The target is a DUF3284 domain-containing protein from Lactobacillaceae.

Target sequence: MRTDTLSYKYHYQAKKVDLFRVLIREQLTYFRRSDPTIKALEPGTKIQTHLQTKLNKLETENTMVVKQIVTDELFQLETTQQGGVIVQTFKFEQDRHGRERLVYSEQNTFDQSRSQMNFMVMGGLYKFFYNRGIKKRMQYLDNLALSA

Starting antibody Fv, numbered sequentially along each chain: VH: DVQLQESGPSLVKPSQTLSLTCSVTGDSVKNNSWSWIRKFPGNRLEYMGYVNISGDTYYNPSLKSRISITRDTSKNQYYLDLNSVTTEDTATYYCANKLMYYWGQGTLVTVSA VL: DIVLTQSPATLSVTPGNSVSLSCRASQSVSRFLHWYQQKSHESPRLLIKYAFARESGIPSRFRGRGRGTRFRLSINSVETEDFGMYFCQQDKTLPYTFGGGTKLEIK

Folding the sequences together gives this model.
Amino acid sequence: MRTDTLSYKYHYQAKKVDLFRVLIREQLTYFRRSDPTIKALEPGTKIQTHLQTKLNKLETENTMVVKQIVTDELFQLETTQQGGVIVQTFKFEQDRHGRERLVYSEQNTFDQSRSQMNFMVMGGLYKFFYNRGIKKRMQYLDNLALSA
Amino acid sequence: DVQLQESGPSLVKPSQTLSLTCSVTGDSVKNNSWSWIRKFPGNRLEYMGYVNISGDTYYNPSLKSRISITRDTSKNQYYLDLNSVTTEDTATYYCANKLMYYWGQGTLVTVSA
Amino acid sequence: DIVLTQSPATLSVTPGNSVSLSCRASQSVSRFLHWYQQKSHESPRLLIKYAFARESGIPSRFRGRGRGTRFRLSINSVETEDFGMYFCQQDKTLPYTFGGGTKLEIK
Repeated sequence: MRTDTLSYKYHYQAKKVDLFRVLIREQLTYFRRSDPTIKALEPGTKIQTHLQTKLNKLETENTMVVKQIVTDELFQLETTQQGGVIVQTFKFEQDRHGRERLVYSEQNTFDQSRSQMNFMVMGGLYKFFYNRGIKKRMQYLDNLALSA
Repeated sequence: DVQLQESGPSLVKPSQTLSLTCSVTGDSVKNNSWSWIRKFPGNRLEYMGYVNISGDTYYNPSLKSRISITRDTSKNQYYLDLNSVTTEDTATYYCANKLMYYWGQGTLVTVSA
Repeated sequence: DIVLTQSPATLSVTPGNSVSLSCRASQSVSRFLHWYQQKSHESPRLLIKYAFARESGIPSRFRGRGRGTRFRLSINSVETEDFGMYFCQQDKTLPYTFGGGTKLEIK
């Protein structure tokens, strides 16, 4: 079993409280599309989803669960899919200069019996492409939080 | 690392209230959801209930409103109270997080006259 | 309540051989089925989550499969440290429930 970690640090402009609230609201909306009976996110809240894999573009049936919520500090999701587990972490922190930032990280664990090169073996292009996508999502959330 | 430790009496008389404490280190009690599970003689496990981060609770209907789960965030502890116990409540009691990947060591509680 | 029925109740195996443990649910739990190991005088240890995903630190000889109502845990080349109780557990529907267990013992 092998584990890969990718991360992206984003210095947001909105107030931390507003950005955290928007993050939770957007995730709740996503969860409610799969299960409208869900009223709030808490550790253990879970759905089944169908996601296309980045490698094959095939949809797989996945389980997504809220792993942790620490108000204004941390939001963590775990997605279990065929071939691996993905842990997504949103951590609100200060850098060494005291500036507030949101750190997004993705920990991916793959089944060692299927020795496939992931996008990280394809070099910095995967990481560069990934970071551009995450930056866009972070900017979207930040803009929502600023307009609130 | 998160660690859970049960504490409380090992012997309780019938009709009394069984009260247990779970002490948590490595995480703040207010920041997670926490469960109680018990294991009867004969290896039958029963999920008793949880308290979530909002303070809301769930209790297994099999316990017929005898159960209460509470927390004290200042002591970093959460608690189990089980009222009106009988000998059938003799079990090893475990605290665990709601997703049940952290478990305490368990504490045997015997209910006898 | 969702009843989880485990079979066999006891499974005797010589170390080095492989075994398969069964868990059947009285109604569908999708993939919300987990496997725990419990050795004597220890707390339960999560092995497999969501039917097939090994928890961190669990050896690859433990493999889970299934969905819906029928699930299996396989242990390839059983080691002496693997003997003990194995429980399945569902968290699809409250109250969460456990199977009755399978005791894995040395033959």

All structures and binding effects here are computed predictions, untested by experiment.

## Candidate 1

Do heavy S33Q and N52S leave affinity intact?

Result: No, predicted affinity drops sharply. Heavy N52 hydrogen-bonds to target E42, and serine may be too short to do so. Heavy S33 only grazes target P43. The variant cannot be placed reliably, so the cause is uncertain.

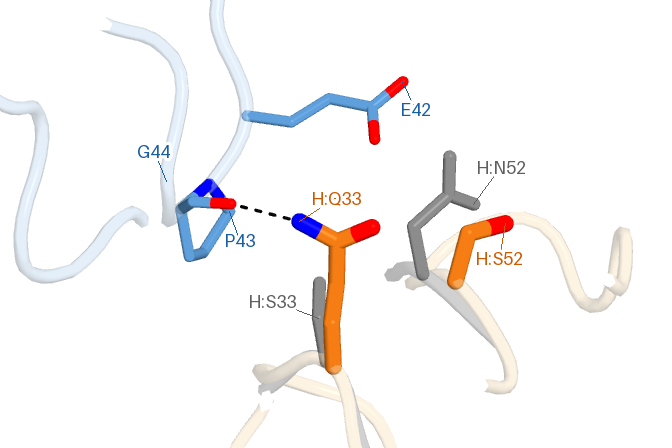
Heavy S33Q and N52S, with old side chains gray, new ones orange, and target E42, P43 and G44 blue. In every panel, a dashed line is a polar contact in that particular model; a bond that most other predictions lack is treated as absent in the text.

## Candidate 2

Say we introduce heavy L99V and light F32L. Gain, loss, or no real change?

Result: A large predicted loss. Heavy L99 rests against target G44, and light F32 covers target K46, Q48 and T63. Shrinking both may remove too much contact surface, and no convincing complex emerges.

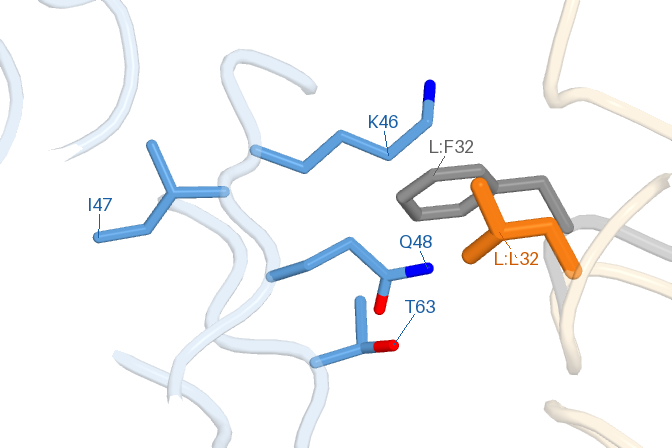
Light F32L near target K46, Q48 and T63.

## Candidate 3

True or false: heavy N32Q with L99V binds less tightly than the starting design.

Result: True, it is predicted to bind less tightly. The original residues brush target P43 and sit against G44, respectively. Where their replacements settle is unclear, leaving the decline unexplained.

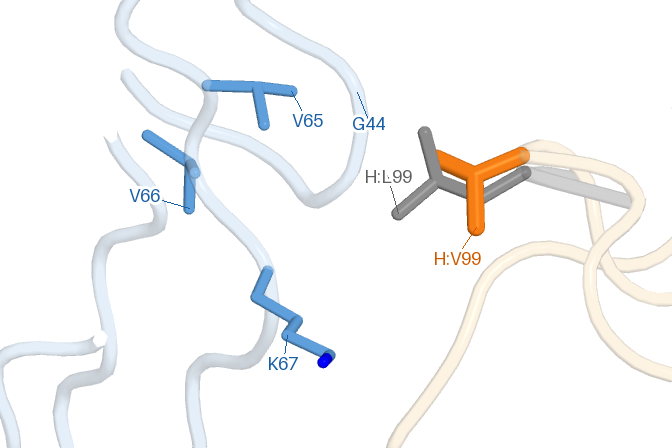
Heavy L99V near target G44 and K67.

## Candidate 4

Do heavy N52S and K98L tend to improve or spoil binding?

Result: They badly spoil predicted binding. Target E42 accepts a hydrogen bond from heavy N52 and forms a salt bridge with heavy K98. Replacing both partners may strand its charge, though the new geometry is unresolved.

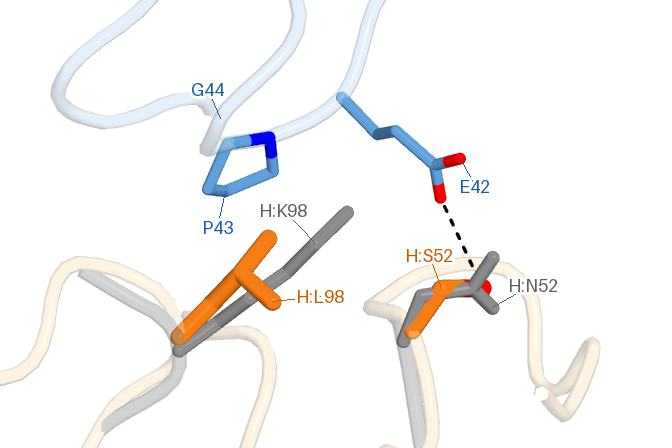
Heavy N52S and K98L near target E42 and P43.

## Candidate 5

Does affinity survive heavy N31L and light D91M?

Result: No, modelled affinity falls steeply. Heavy N31 touches target V70, and light D91 has a backbone hydrogen bond with target K46. Hydrophobic replacements may suit these spots poorly, but there is no dependable structure to check. The starting design stays.

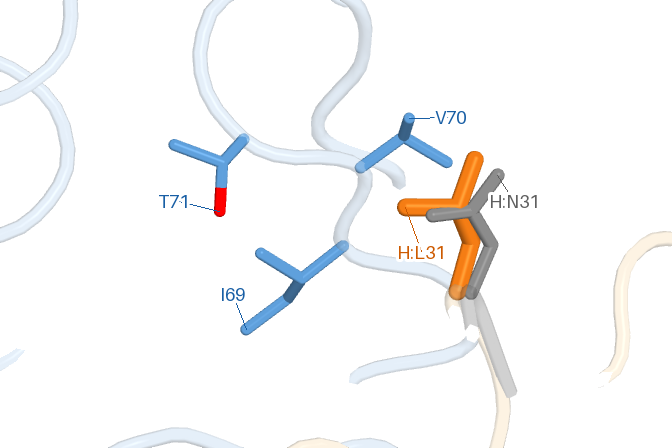
Heavy N31L, overlaid on the earlier pose, near target I69 and V70.

## Candidate 6

Suppose we make heavy N32Q and M100N. Gain, loss, or neither?

Result: A predicted gain, and both carry forward. In CDR-H1, heavy position 32 shifts its faint contact from target P43 to Q68. In CDR-H3, neither residue at position 100 steadily touches the target.

The benefit may be indirect: target E42 trades its bonds with heavy N52 and K98 for hydrogen bonds with heavy I53 and S54.

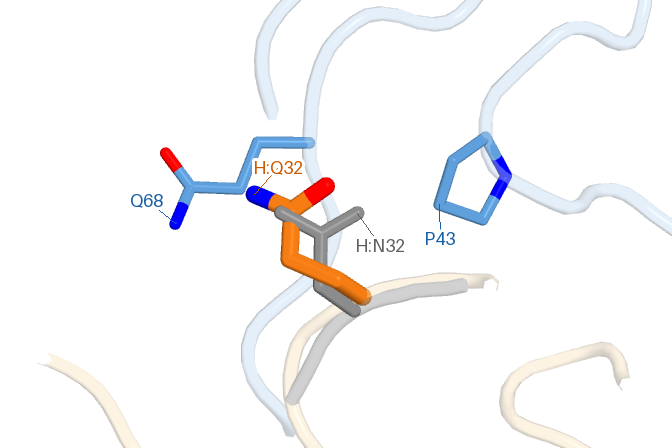
Heavy N32Q near target P43 and Q68.

## Candidate 7

True or false: heavy S33Q with L99V binds less tightly than the best design so far.

Result: False; predicted binding is roughly equal, and neither is kept. Heavy Q33 only skims target P43. Heavy V99 adds packing against P43 and a backbone hydrogen bond with target K67, which also bonds to heavy Q32 and N100. Target E42 regains heavy N52 but loses its bonds to heavy I53 and S54, perhaps cancelling the benefit.

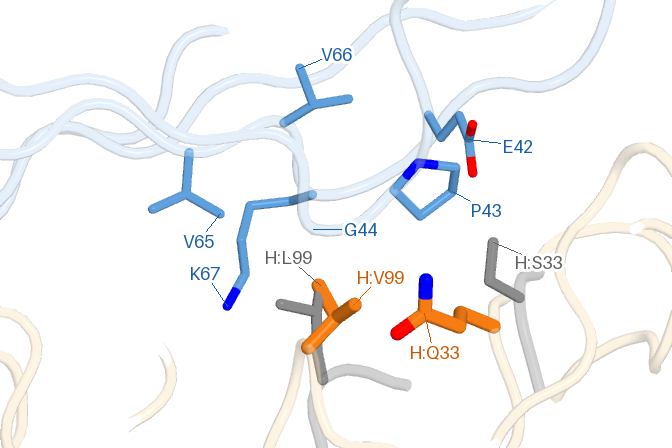
Heavy S33Q and L99V near target P43, G44 and K67.

## Candidate 8

Would heavy S33Q and light F32L improve binding or spoil it?

Result: They are predicted to spoil it severely. Heavy S33 makes little contact, whereas the light F32 ring spans target K46, Q48 and T63. Losing the ring may be costly in this setting, but the variant has no trustworthy placement.

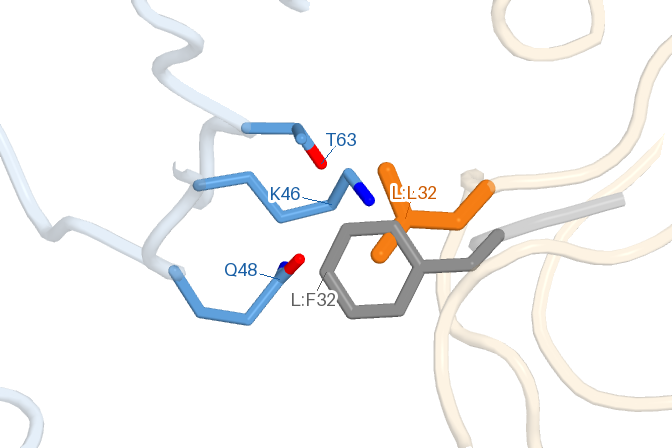
Light F32L near target K46, Q48 and T63.

## Candidate 9

Do heavy K98L and L99V leave affinity unchanged?

Result: No, predicted affinity increases, and both CDR-H3 mutations are kept. Heavy L98 gives up lysine's hydrogen bond to the target P43 backbone. Heavy V99 and Q32 each gain packing against P43 and a backbone-mediated hydrogen bond with target K67. Target E42 recovers its bond to heavy N52 while losing backbone bonds with heavy I53 and S54.

Compact, beta-branched valine may help the loop lie along the target strand. It brought no net gain in candidate 7, however, so its companion seems to matter.

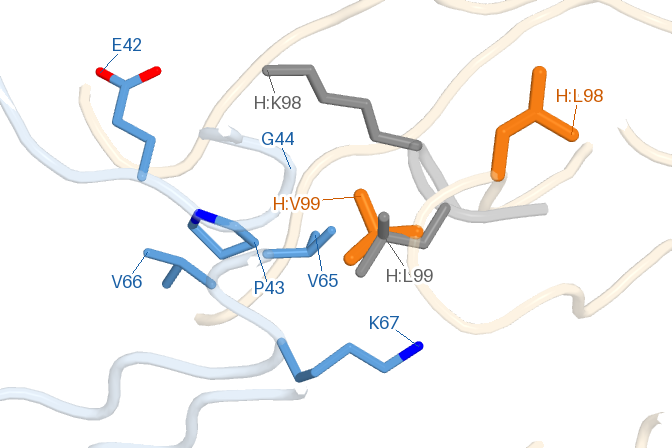
Heavy K98L and L99V near target P43, G44 and K67.

## Candidate 10

Say we revert with heavy Q32N and V99L. Gain, loss, or no real change?

Result: A large computed loss. Heavy L99 keeps valine's contacts, but the shorter heavy N32 hardly reaches target P43, and both it and heavy N100 lose their bonds to the target K67 backbone. This suggests glutamine's extra reach matters, although the mutations are not tested separately.

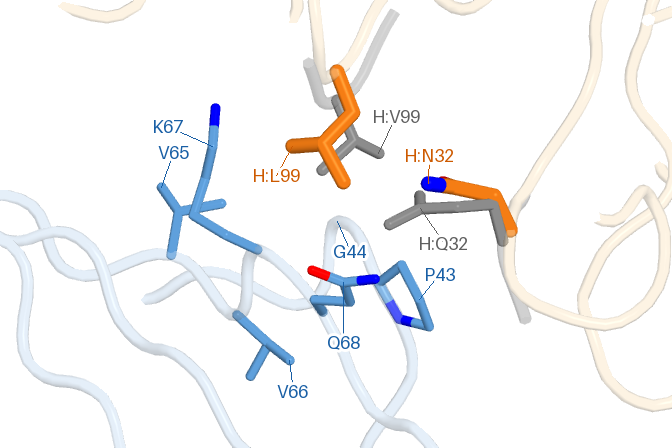
Heavy Q32N and V99L near target P43 and K67.

## Candidate 11

True or false: heavy N52K with light F32Y weakens binding.

Result: False; modelled binding is about level, and neither is adopted. Heavy K52 touches target E42 without asparagine's hydrogen bond or a new salt bridge. A backbone bond between heavy I53 and target E42 may compensate. Light Y32 preserves the ring's contacts.

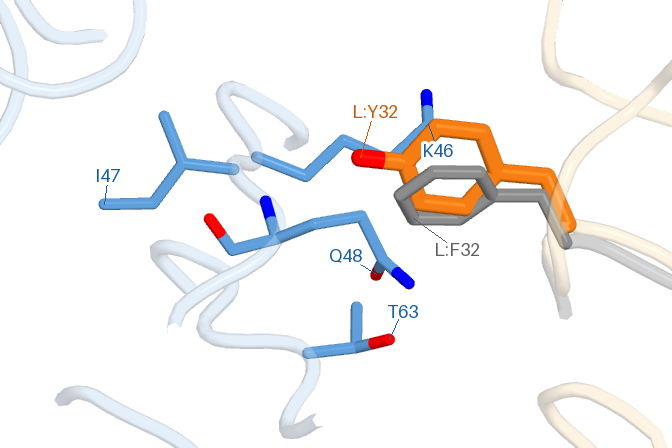
Light F32Y near target K46, Q48 and T63.

## Candidate 12

Do heavy N100E and light F32Y help or harm binding?

Result: They greatly harm predicted binding. No reliable complex emerges, but the tyrosine was tolerated in candidate 11, so suspicion falls on glutamate. Heavy N100 hydrogen-bonds to the target K67 backbone, and a carboxylate cannot donate a hydrogen bond as an amide can.

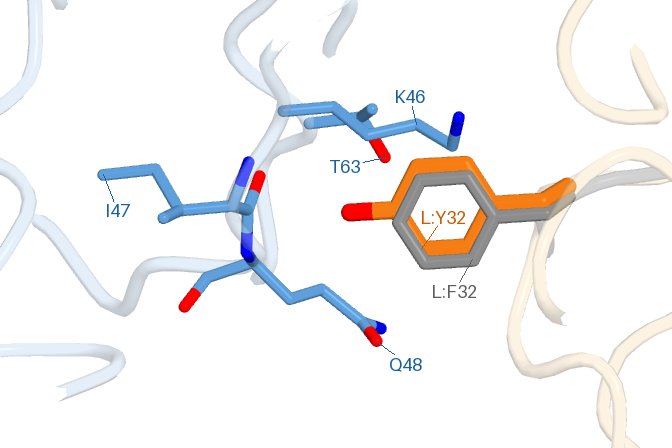
Light F32Y, overlaid on the earlier pose, near target K46, Q48 and T63.

## Candidate 13

Is affinity intact after heavy V99H and light S30H?

Result: No, expected affinity plunges. Light H30 keeps serine's hydrogen bond to target Q48 and adds packing. Heavy H99 retains its backbone bond with target K67 but stops packing against it, and heavy N100 loses its bond there. The bulkier ring may fit this strand poorly.

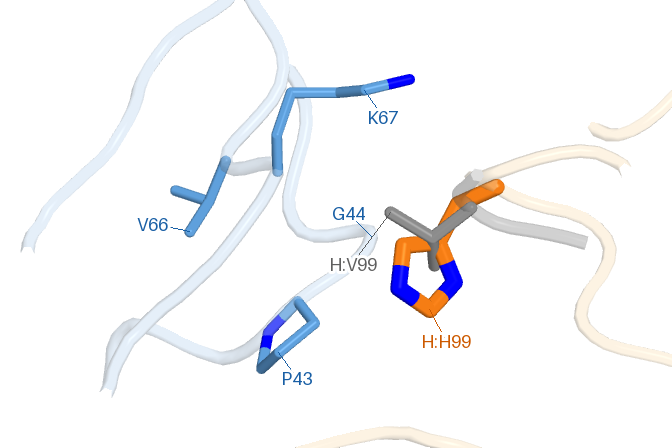
Heavy V99H near target P43, G44 and K67.

## Candidate 14

Suppose we put light F52A and R54L into CDR-L2. Gain, loss, or neither?

Result: No real predicted change, so neither is kept. Alanine abandons the ring's contacts with target T80, Q81 and Q82. Leucine swaps arginine's salt bridge with target D111 for packing against target M1. Either the old contacts contribute little or the changes offset each other.

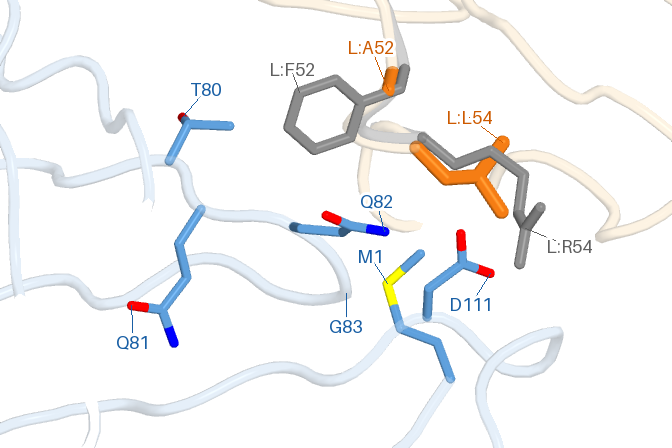
Light F52A and R54L near target M1, T80 and D111.

## Candidate 15

True or false: heavy S54H with V99H binds less tightly than the best design so far.

Result: True, predicted binding is weaker. Heavy H54 loses serine's hydrogen bond to target E42 and merely brushes that loop. Heavy H99 again gives up packing against target K67. Either loss could contribute.

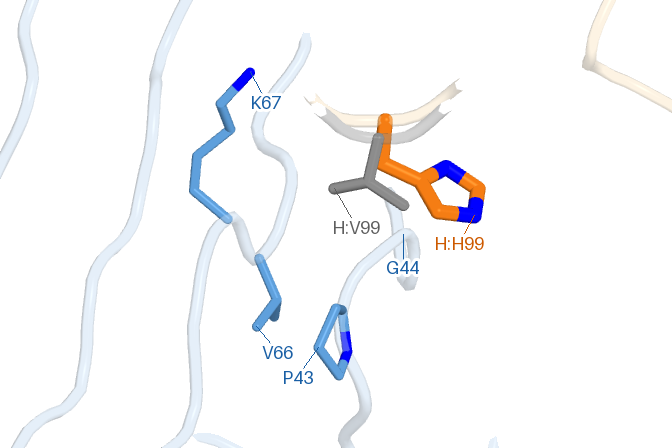
Heavy V99H near target P43, G44 and K67.

## Candidate 16

Would light Y50K and D91R improve binding or spoil it?

Result: They spoil computed binding heavily. Light Y50 lies against target T63, V65 and T80, while light D91 forms a salt bridge with target K46. Removing the ring and facing lysine with a positive charge could both hurt, though the variant's position is uncertain.

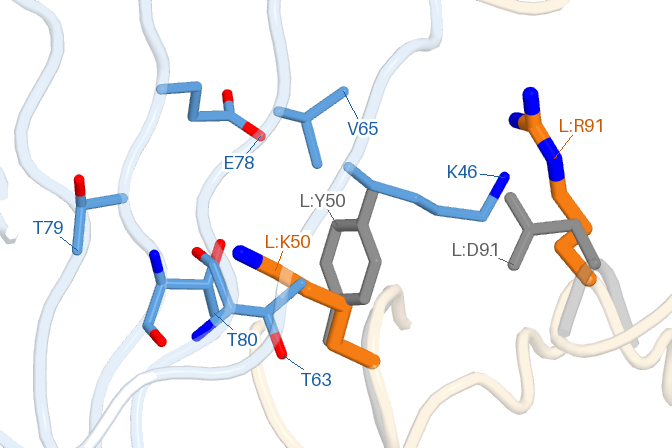
Light Y50K and D91R, overlaid on the earlier pose, near target K46, V65 and T80.

## Candidate 17

Do light S30V and F32L leave affinity where it is?

Result: No, predicted affinity rises, and both CDR-L1 mutations are kept. Light V30 replaces a hydrogen bond to target Q48 with packing. Light L32 releases Q48 but holds target K46 and T63. Nearby, light Y50 leaves target T63 and hydrogen-bonds to target E78, while light F52 shifts from target Q81 and Q82 to G84.

Light F32L featured in large predicted losses earlier. Valine may cover the surface leucine vacates, or the revised heavy chain may make the smaller residue acceptable.

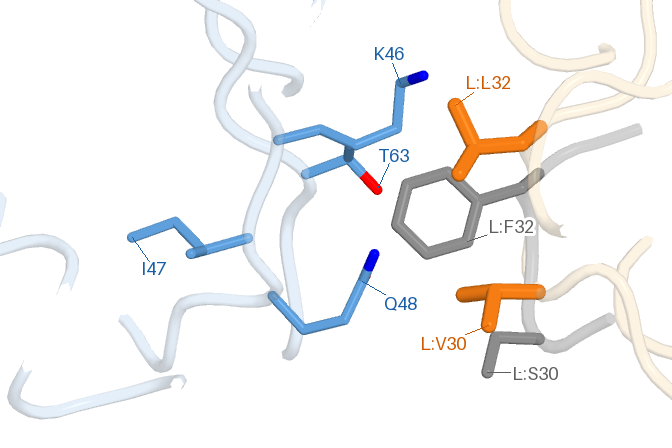
Light S30V and F32L near target K46, Q48 and T63.

## What the predictions favor

Candidate 17 is the best design overall, with far better predicted binding than the start. It carries heavy N32Q, K98L, L99V and M100N, plus light S30V and F32L.

Final sequence: VH: DVQLQESGPSLVKPSQTLSLTCSVTGDSVKNQSWSWIRKFPGNRLEYMGYVNISGDTYYNPSLKSRISITRDTSKNQYYLDLNSVTTEDTATYYCANLVNYYWGQGTLVTVSA VL: DIVLTQSPATLSVTPGNSVSLSCRASQSVVRLLHWYQQKSHESPRLLIKYAFARESGIPSRFRGRGRGTRFRLSINSVETEDFGMYFCQQDKTLPYTFGGGTKLEIK

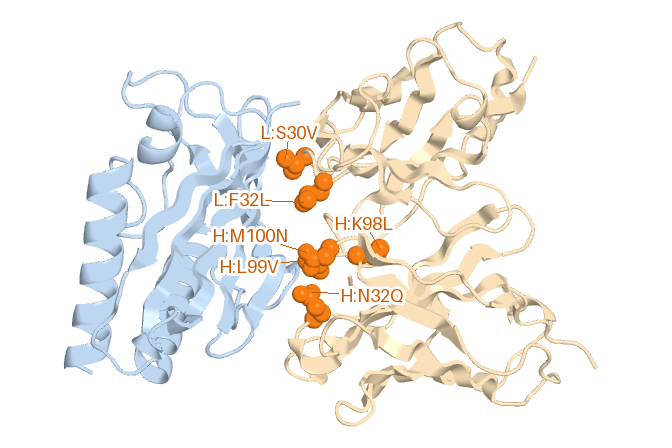
The final complex, with the target pale blue, the binder pale orange and mutated side chains as orange spheres.

Around target P43, G44 and K67, the predictions favor close packing and backbone hydrogen bonds: a long amide at heavy 32, compact valine at heavy 99 paired with leucine at 98, and asparagine at heavy 100. Target E42 appears suited to small hydrogen-bond donors at heavy 52 and 54.

On the light chain, they favor aliphatic residues at 30 and 32, together covering target Q48, K46 and T63. Light Y50 supplies a ring against target V65 and T80, while light D91 and K49 complement the charges of target K46 and E78. Light 52 and 54 look more forgiving.

The predictions disfavor histidine at heavy 99, glutamate at heavy 100, serine at heavy 52, and positive charges at light 50 and 91. Each was tried only alongside another mutation, so weigh these warnings in the context of the surrounding residues.